Substitutions in an antibody Fv directed at a Pop8-like protein

The site poses a problem of mixed chemistry: its strands and loops display aromatic and aliphatic side chains among charges of both signs, so a binder must cover nonpolar surface while accommodating the polar groups beside it. The target is a ribonucleases P/MRP subunit Pop8-like domain-containing protein from Omphalotaceae. All structures and outcomes here come from computed predictions, not from measurement.

Target sequence: MLTSTHHYLHLKLQPKITSELSIRQSIRQALLDFFGITGGSIHLDILWISDDGSEIVVRVDPRDARNVLAAATSLSSPKIQLVKESHFLPSLLSRNPIF

Starting Fv: VH: EVQLVESGGGLVQPGGSLRLSCAASGFTIKYAFINWVRQAPGKGLEWVGEILGYGPESTTHYAESVKGRFTISRDDSKNSLYLQMNSLKTEDTAVYYCARTSPPFPFVTFKGDYTAPWGQGTTVTVSS VL: DIVMTQTPLSLSVTPGQPASISCKSSQSVLDSYGRNYLNWVLQKPGQSPQRLIYEASNRASGVPDRFSGSGSGTDFTLKISRVEAEDVGVYYCMQEYGLLTFGQGTKLEIK

Predicted complex (target, then binder):
Amino acid sequence: MLTSTHHYLHLKLQPKITSELSIRQSIRQALLDFFGITGGSIHLDILWISDDGSEIVVRVDPRDARNVLAAATSLSSPKIQLVKESHFLPSLLSRNPIF
Amino acid sequence: EVQLVESGGGLVQPGGSLRLSCAASGFTIKYAFINWVRQAPGKGLEWVGEILGYGPESTTHYAESVKGRFTISRDDSKNSLYLQMNSLKTEDTAVYYCARTSPPFPFVTFKGDYTAPWGQGTTVTVSS
Amino acid sequence: DIVMTQTPLSLSVTPGQPASISCKSSQSVLDSYGRNYLNWVLQKPGQSPQRLIYEASNRASGVPDRFSGSGSGTDFTLKISRVEAEDVGVYYCMQEYGLLTFGQGTKLEIK
């Protein structure tokens, strides 16, 4: 781990959803329901949606990761499962092996 | 079905400009890593440039031979990429392909053939 | 840039016989999660490139099981257990660990 300025969540969704707006609204509503207006203001970047909409990668502030997971995994539709979390920088991956 | 289709090739004079298109279907371009690759007549494959899509964010990189002359852009509403080619040279004559590569999330294990497709190519001829 | 070196550059093979192509990279294409960013691509005469092998050893959809990939880090091999007439073309190794680069290509012909 080279920095803790970002937290990445790899999530599975059931049923599958390809609409970024629908995914964002579902998680945002769960955050509102759990934590009120403070939860609703949590910044959520959807960095990737799989071709079939079964999986996503989300970037959040590390301070918000626990709350985002708690709210997202509380949903009954879509059901959301945490697969993996990471603090990696995307620029490490295959372009310039720095750090 | 996941597809990429190139278009916009043609005959152009040295010093001229041309814009190539790469239209995607079956996946969302804003989350994709797409490369432009070219092949001069009778030659091997040569990388031209890339666009790395992170949803609303993207980054681009270019081969030294085209840097400053070629620009890759993305139109998410049309699910398409463009290669703007300016100050064309005869050595830019080639078939141009767009091709999807794996997303750069090493903690994600991709099942199946995520790095298909390659497009059919579009021909650019730079000649006096 | 990561340089990809293929050997041989040309193969002439009797139908039904095996073929083997080597690809070496100037630096490792293996990440810390154990993924090799190495692909094999076939360009048949008059066609666009098509992927055969991804992540060093996984066959792409629709690729016959007579094609196999192996290796890790810097040394990779594509094998065809029994060459058929439809296998003619130019084979490229390609890495996507860094900025995309290709081997020189290996032209496979039927004897």
């Amino acid at each position: 781990m080279l920095t803790s300025t970002h937290h990445y969540l790899h999530l599975k969704l059931q049923p599958k959803i390809t609409s970024e707006l629908s995914i964002r609204q579902s998680i945002r509503q769960a955050l509102l329901d759990f934590f009120g207006i403070t939860g609703g203001s949590i910044h959520l970047d959807i960095l990737w949606i799989s071709d079939d909409g079964s999986e996503i990668v989300v970037r959040v502030d590390p301070r918000d990761a626990r709350n985002v997971l708690a709210a997202a995994t509380s949903l009954s539709s879509p059901k959301i499962q945490l697969v993996k979390e990471s603090h990696f920088l995307p620029s490490l991956l295959s372009r310039n092996p720095i750090f | 079905e996941v597809q990429l289709v190139e278009s916009g090739g043609g005959l152009v004079q040295p010093g001229g400009s041309l814009r190539l298109s790469c239209a995607a279907s079956g996946f969302t371009i804003k989350y994709a890593f797409i490369n432009w690759v070219r092949q001069a007549p009778g030659k091997g494959l040569e990388w031209v440039g890339e666009i790395l899509g992170y949803g609303p964010e993207s980054t681009t990189h270019y081969a030294e031979s085209v840097k400053g002359r070629f620009t890759i852009s993305r139109d998410d509403s049309k699910n398409s990429l463009y290669l703007q080619m300016n100050s064309l040279k005869t050595e830019d004559t080639a078939v141009y392909y767009c091709a999807r590569t794996s997303p750069p999330f090493p903690f994600v294990t991709f099942k199946g053939d995520y790095t298909a497709p390659w497009g059919q190519g579009t021909t650019v001829t730079v000649s006096s | 840039d990561i340089v990809m070196t293929q050997t041989p550059l040309s193969l002439s093979v009797t139908p039904g016989q095996p073929a083997s192509i080597s690809c070496k990279s100037s630096q490792s294409v293996l990440d810390s999660y154990g993924r090799n960013y190495l692909n094999w691509v076939l360009q048949k005469p008059g066609q666009s490139p098509q992927r055969l092998i991804y992540e060093a050893s996984n066959r792409a959809s629709g690729v016959p099981d007579r094609f196999s990939g192996s290796g890790s880090g810097t040394d990779f091999t594509l094998k065809i257990s029994r060459v058929e007439a439809e296998d003619v073309g130019v084979y490229y190794c390609m890495q996507e660990y860094g900025l995309l680069t290709f081997g020189q290509g290996t032209k496979l012909e039927i004897k």

Numbering is sequential along each chain. In the starting model, heavy-chain CDR-H3 lies across target Y8, H10, L47, W48 and V57, and salt bridges reach target E20, D51, R59 and R95. Each step modifies the parent, meaning the best design so far.

Step 1 introduces heavy-chain Y31D and F107R with light-chain Y97K, and the target is predicted to find this Fv a far looser partner. In the parent, heavy-chain Y31 covers target I46 to I49, heavy-chain F107 rests against target Y8, H10, V57 and S86, and light-chain Y97 is peripheral. The variant cannot be placed reliably. Replacing packed rings with charges is a plausible cause, although no substitution is isolated.

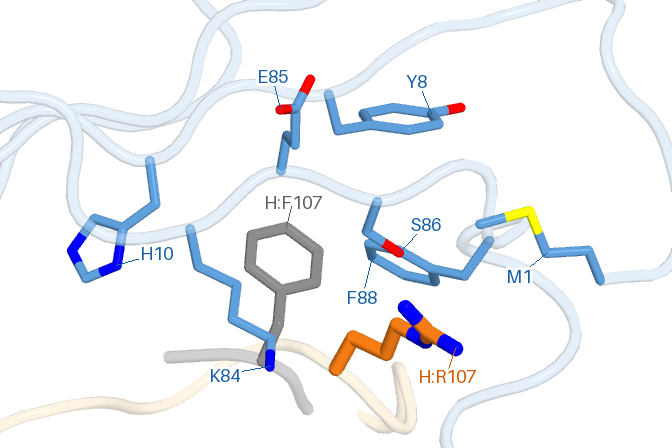
Heavy-chain F107R, overlaid on the parent pose near target Y8, H10 and S86, with the old side chain gray, the new one orange and target residues blue. Throughout, dashed lines are the polar contacts of just the one model drawn; the discussion ignores those that don't recur across predictions.

Step 2, heavy-chain E57G with light-chain G98K, is annotated as roughly neutral for predicted affinity. The glycine gives up a CDR-H2 salt bridge to target R59, and the lysine loses a backbone hydrogen bond to target R95. Neither interaction appears essential, and the parent stays.

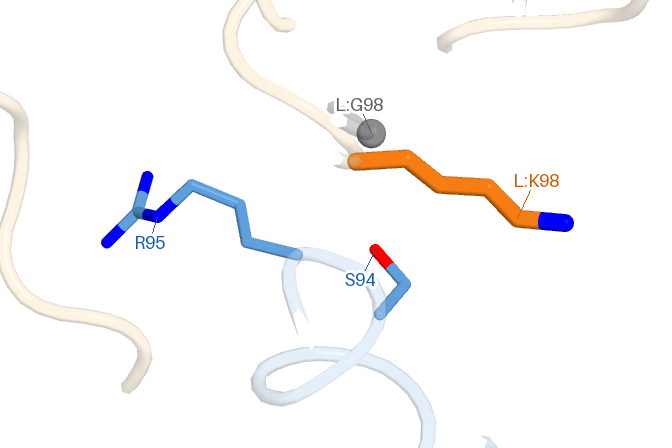
Light-chain G98K beside target S94 and R95.

Step 3 pairs heavy-chain F110L with light-chain D31R; in a word, the prediction is neutral. Leucine loses the ring's contact with target W48, while arginine only grazes target L92 and S94. The Fv shifts, and new contacts, including a salt bridge from heavy-chain K111 to target D52, may compensate. Neither substitution is kept.

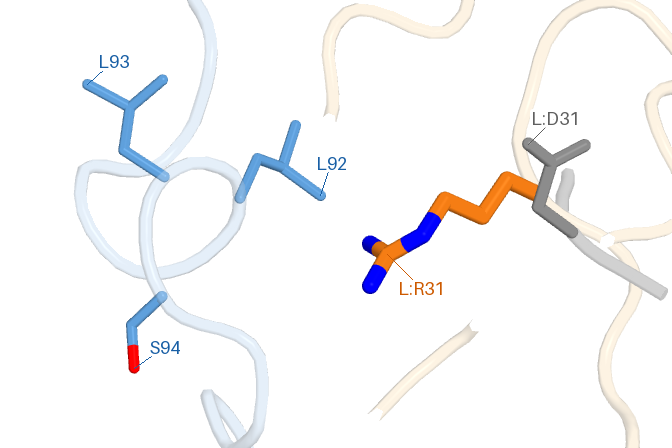
Light-chain D31R near target L92, L93 and S94.

Step 4 concerns heavy-chain T101V, for which predicted binding improves. This CDR-H3 threonine has no persistent target contact, and valine merely brushes target R95, while light-chain G98 loses its hydrogen bond to that residue. The contacts do not explain the gain; exchanging a hydroxyl for a methyl may suit the loop's own packing. The variant becomes the parent.

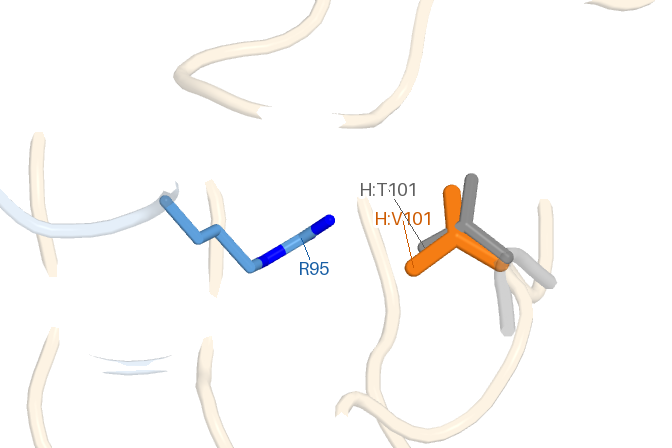
Heavy-chain T101V beside target R95.

In step 5, with heavy-chain K30H and Y114V, the complex is expected to form less readily. The parent's lysine pairs with target E20, and its tyrosine hydrogen-bonds to target W48 and lies against target D51. Mostly uncharged histidine and small, nonpolar valine seem poor replacements, but the variant's pose is too uncertain to confirm this.

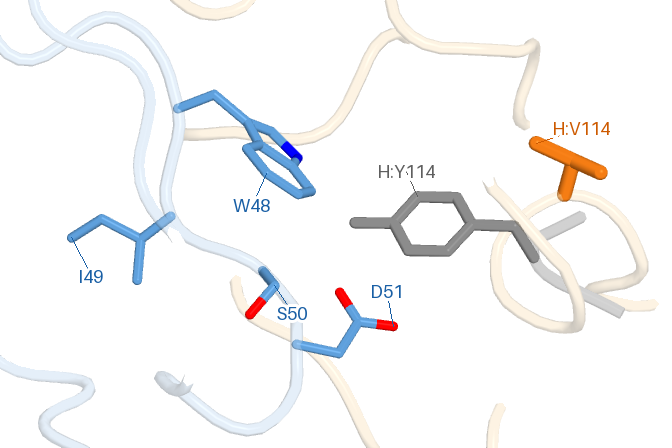
Heavy-chain Y114V near target W48 to D51.

Given heavy-chain V101I and Y114E in step 6, the Fv is predicted to bind less strongly. Isoleucine now packs against target R95, but glutamate loses the tyrosine's contacts and the pose moves. An acid near target D51 may be repelled, outweighing any benefit from the added packing.

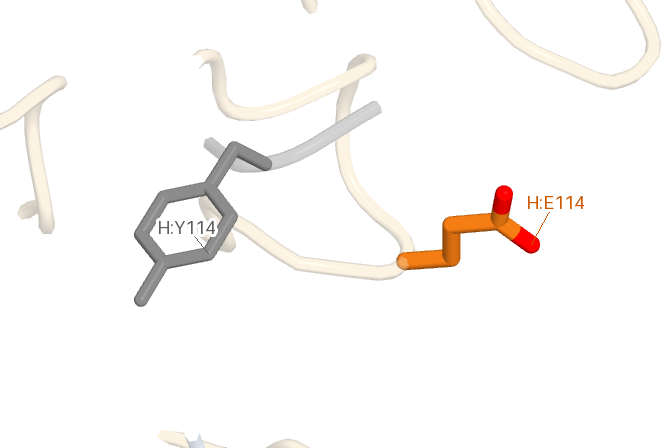
Heavy-chain Y114E, with the parent overlaid on the new pose and no target residue close enough to draw.

Step 7 introduces heavy-chain R100Y, which is predicted to make the Fv a far looser partner. This CDR-H3 arginine forms a salt bridge with target D51, and with tyrosine no dependable pose emerges. Because the substitution stands alone, the loss belongs to this position, probably through removal of the positive charge.

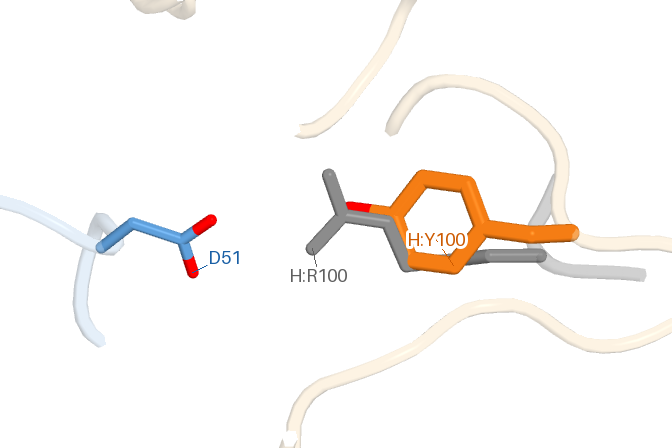
Heavy-chain R100Y beside target D51.

Step 8, heavy-chain P106D, is computed to be strongly affinity-reducing. The proline sits against target P90, between the two phenylalanines that CDR-H3 presses onto the strands, and the variant has no trustworthy pose. Aspartate adds charge and removes a backbone constraint, either of which could unsettle the loop in this parent.

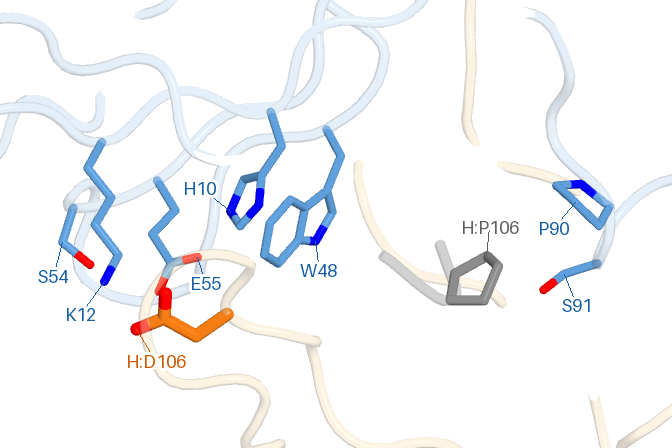
Heavy-chain P106D, overlaid on the parent pose near target W48, E55 and P90.

Step 9 combines heavy-chain E57R with light-chain S32E, and the one-word prediction is better. The charge reversal trades a salt bridge with target R59 for one with target D45 and adds packing against target F99, despite the like charge of target R59 nearby. The new CDR-L1 glutamate meets target P90. Elsewhere, heavy-chain Y54 engages target R95 and P97, while the heavy-chain K30 and Y31 bonds to target E20 lapse. Credit cannot be divided, and both substitutions enter the parent.

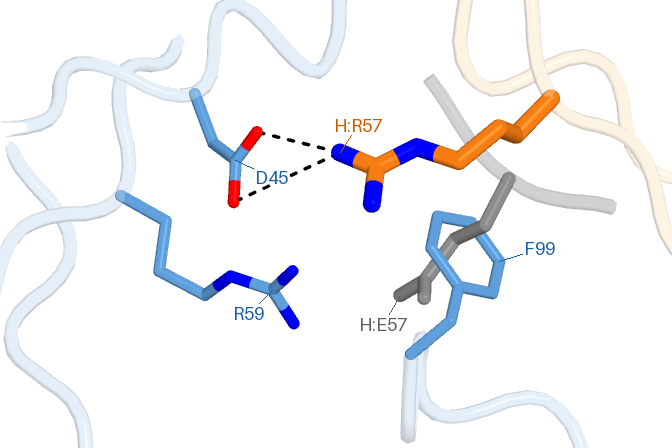
Heavy-chain E57R among target D45, R59 and F99.

Step 10 examines heavy-chain G53N with light-chain D31S and L99P: modelled binding improves. The CDR-L3 proline settles against target L93, a nonpolar contact that leucine did not make. Asparagine, like the glycine before it, only skims target L47, and serine gives up the aspartate's contact with target P90. The proline offers the most visible explanation but is not tested alone. All three are carried forward.

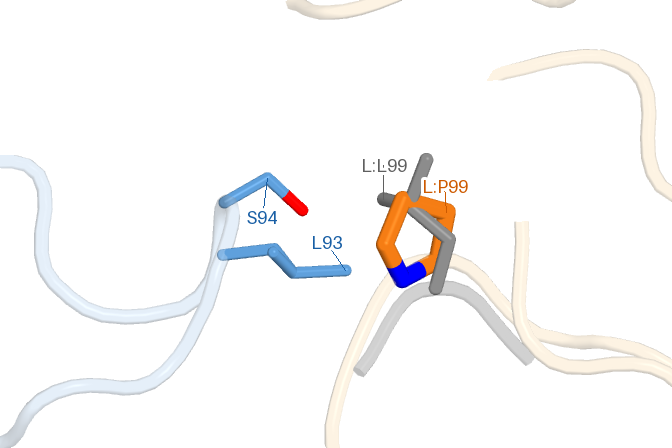
Light-chain L99P beside target L93 and S94.

In step 11, with heavy-chain S102P, P106D and T109S, the complex is expected to form about as readily. Heavy-chain P106 has no lasting target contact in this parent, whereas aspartate reaches target P90. Heavy-chain position 102 loses a faint contact with target R95, and position 109 remains off the target. Aspartate is thus tolerated in this combination, but the parent is retained.

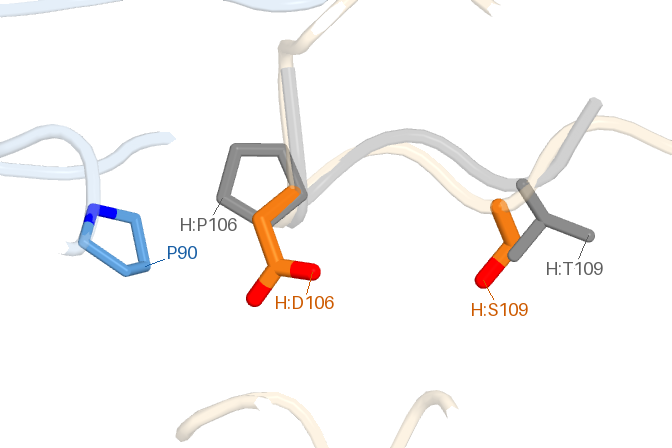
Heavy-chain P106D and T109S with target P90.

Given heavy-chain S102R and Y114F with light-chain P99A in step 12, the Fv is predicted to bind about as strongly. Phenylalanine loses the tyrosine's hydrogen bonds and packing with target W48 and D51, alanine leaves target L93, and arginine finds no stable partner. The contacts do not account for this tolerance, which cautions against treating either lost anchor as indispensable. The parent is unchanged.

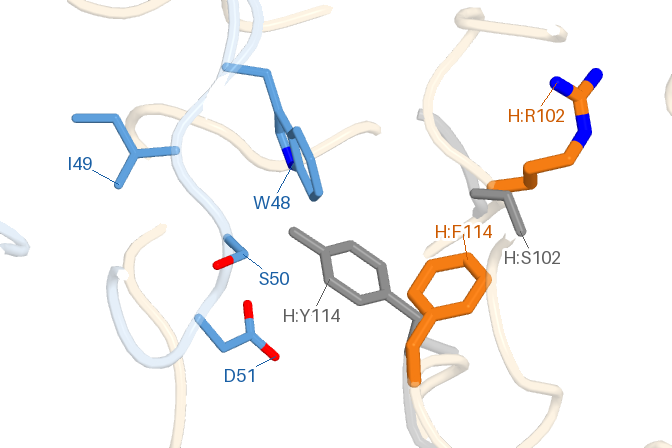
Heavy-chain Y114F and S102R with target W48 to D51.

Step 13 introduces heavy-chain R57D and Y114L with light-chain E32F, and the target is predicted to find the result a much looser partner. Aspartate forfeits the bridge to target D45, leucine leaves target W48 and D51, and phenylalanine exchanges packing against target F88 for a glancing contact with target P90. The pose shifts, and heavy-chain L52 and Y54 also lose contacts. The damage may be cumulative.

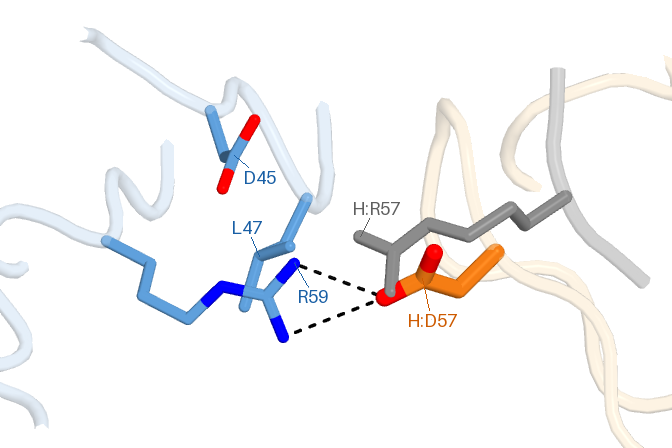
Heavy-chain R57D near target D45, L47 and R59.

Step 14, heavy-chain T59I, F107G and Y114R, receives the computed annotation affinity-reducing. Isoleucine gains contact with target F99, but glycine cannot fill the space the ring occupied among target Y8, H10, V57, K84 and S86. Arginine only brushes target D51 and D52 despite its complementary charge. Lost aromatic packing probably outweighs the gain.

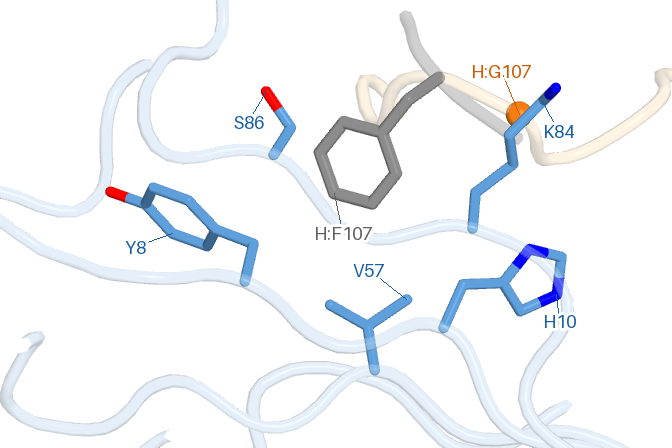
Heavy-chain F107G among target Y8, H10, V57, K84 and S86.

Step 15 joins heavy-chain R57H and T59R to light-chain L100D; summed up in a word, the predicted effect is neutral. Histidine holds target D45 by a hydrogen bond in place of the salt bridge, arginine bonds to the backbone of target N96, and both lie against target F99. Aspartate pairs with target R95. The new polar contacts may only repay the lost bridge and the cost of shedding water, and the parent stays.

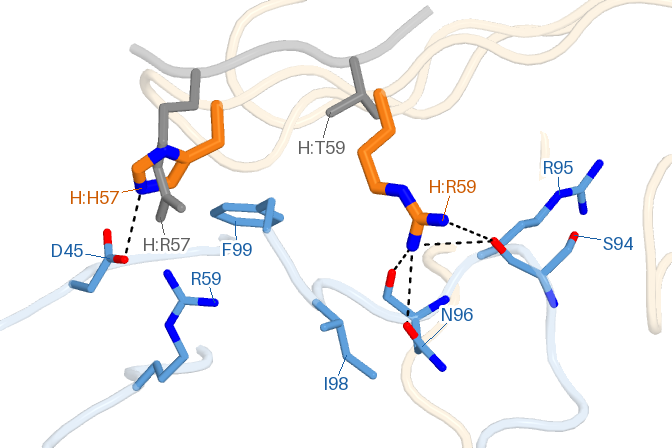
Heavy-chain R57H and T59R near target D45, R59, N96 and F99.

Step 16 concerns heavy-chain P104L and F107Y with light-chain Y33F, for which predicted binding worsens sharply. In the parent, the proline contacts target R95, the phenylalanine occupies the patch around target H10, and the light-chain tyrosine leans on target K84 and hydrogen-bonds to target S86. The variant's placement is unresolved, so the effects of adding one hydroxyl, deleting another and freeing the backbone cannot be separated.

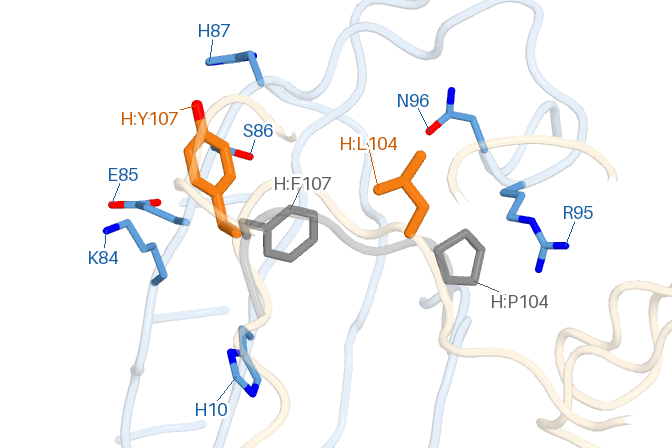
Heavy-chain F107Y and P104L near target H10, K84, S86 and R95.

In step 17, with heavy-chain G55V, the complex is expected to form far less readily. This CDR-H2 glycine just reaches target L47, and valine makes only marginal contact with target D45 to L47. However, heavy-chain R57 loses its bridge to target D45, and heavy-chain P104 leaves target R95. The loop may need a conformation or close approach that a branched side chain prevents.

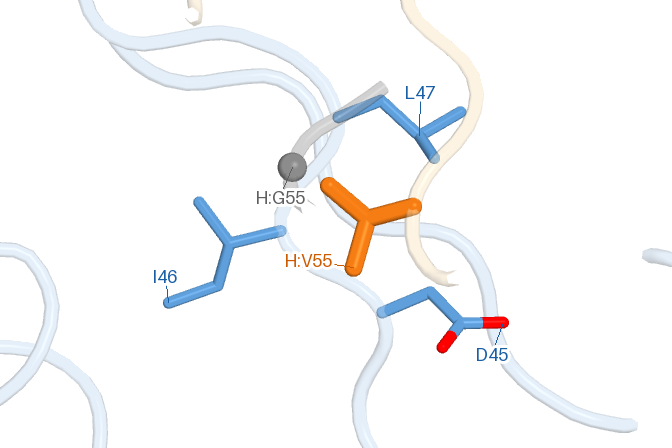
Heavy-chain G55V near target D45, I46 and L47, with the parent overlaid on the new pose.

Given heavy-chain P106D alone in step 18, the Fv is predicted to bind less strongly. Proline has no regular target contact to lose, aspartate grazes target P90, and light-chain G98 regains its bond to target R95, so contacts do not explain the decline. A role for proline in loop shape would fit step 8, with the accompanying substitutions apparently compensating in step 11.

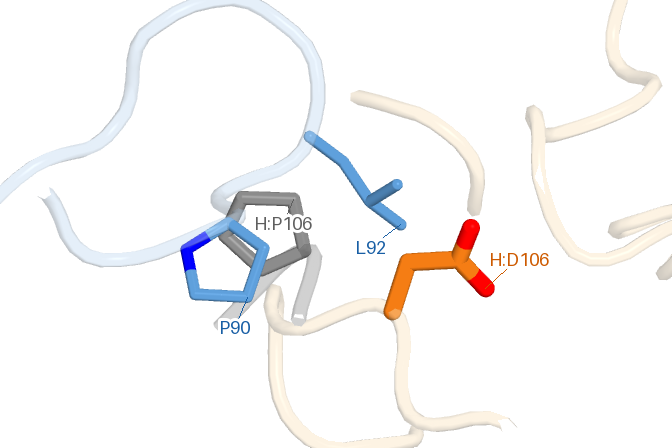
Heavy-chain P106D near target P90 and L92.

The best design overall is that of step 10, carrying heavy-chain G53N, E57R and T101V and light-chain D31S, S32E and L99P. Its interface is modelled with confidence, and its predicted binding is far better than that of the starting Fv.

Final Fv: VH: EVQLVESGGGLVQPGGSLRLSCAASGFTIKYAFINWVRQAPGKGLEWVGEILNYGPRSTTHYAESVKGRFTISRDDSKNSLYLQMNSLKTEDTAVYYCARVSPPFPFVTFKGDYTAPWGQGTTVTVSS VL: DIVMTQTPLSLSVTPGQPASISCKSSQSVLSEYGRNYLNWVLQKPGQSPQRLIYEASNRASGVPDRFSGSGSGTDFTLKISRVEAEDVGVYYCMQEYGPLTFGQGTKLEIK

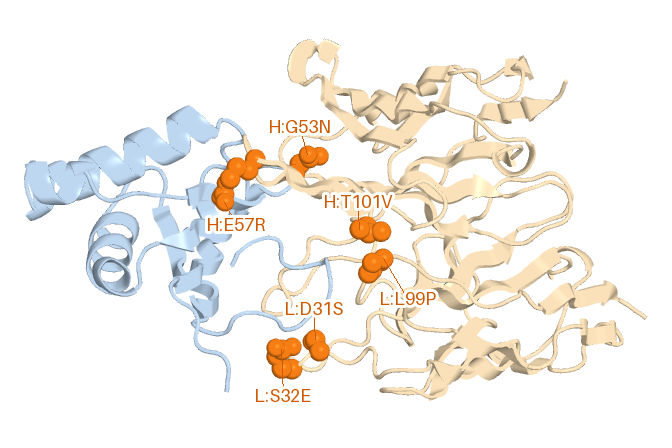
The whole final complex, with the target pale blue, the binder pale orange and side chains that differ from the start as orange spheres.

The predictions favor a binder that covers the target's strands with rings: heavy-chain Y31, P103 and F105 around target W48, and heavy-chain F107 beside target Y8 and H10. Every variant replacing heavy-chain F107 fares worse, although always with other substitutions. At heavy-chain 114, only phenylalanine replaces tyrosine without a predicted loss, suggesting an aromatic preference with the same caveat.

Around this core, the models favor heavy-chain arginine at 100 for target D51, and arginine or possibly histidine at 57 for target D45. Heavy-chain V101 helps on its own, whereas heavy-chain N53 and R57 and light-chain S31, E32 and P99 are supported only in combination. The predictions argue against putting charges in place of packed aromatics, valine in place of heavy-chain G55, or aspartate alone in place of heavy-chain P106. Additional polar contacts do not necessarily raise predicted affinity, and loop residues that scarcely meet the target can matter as much as those that do.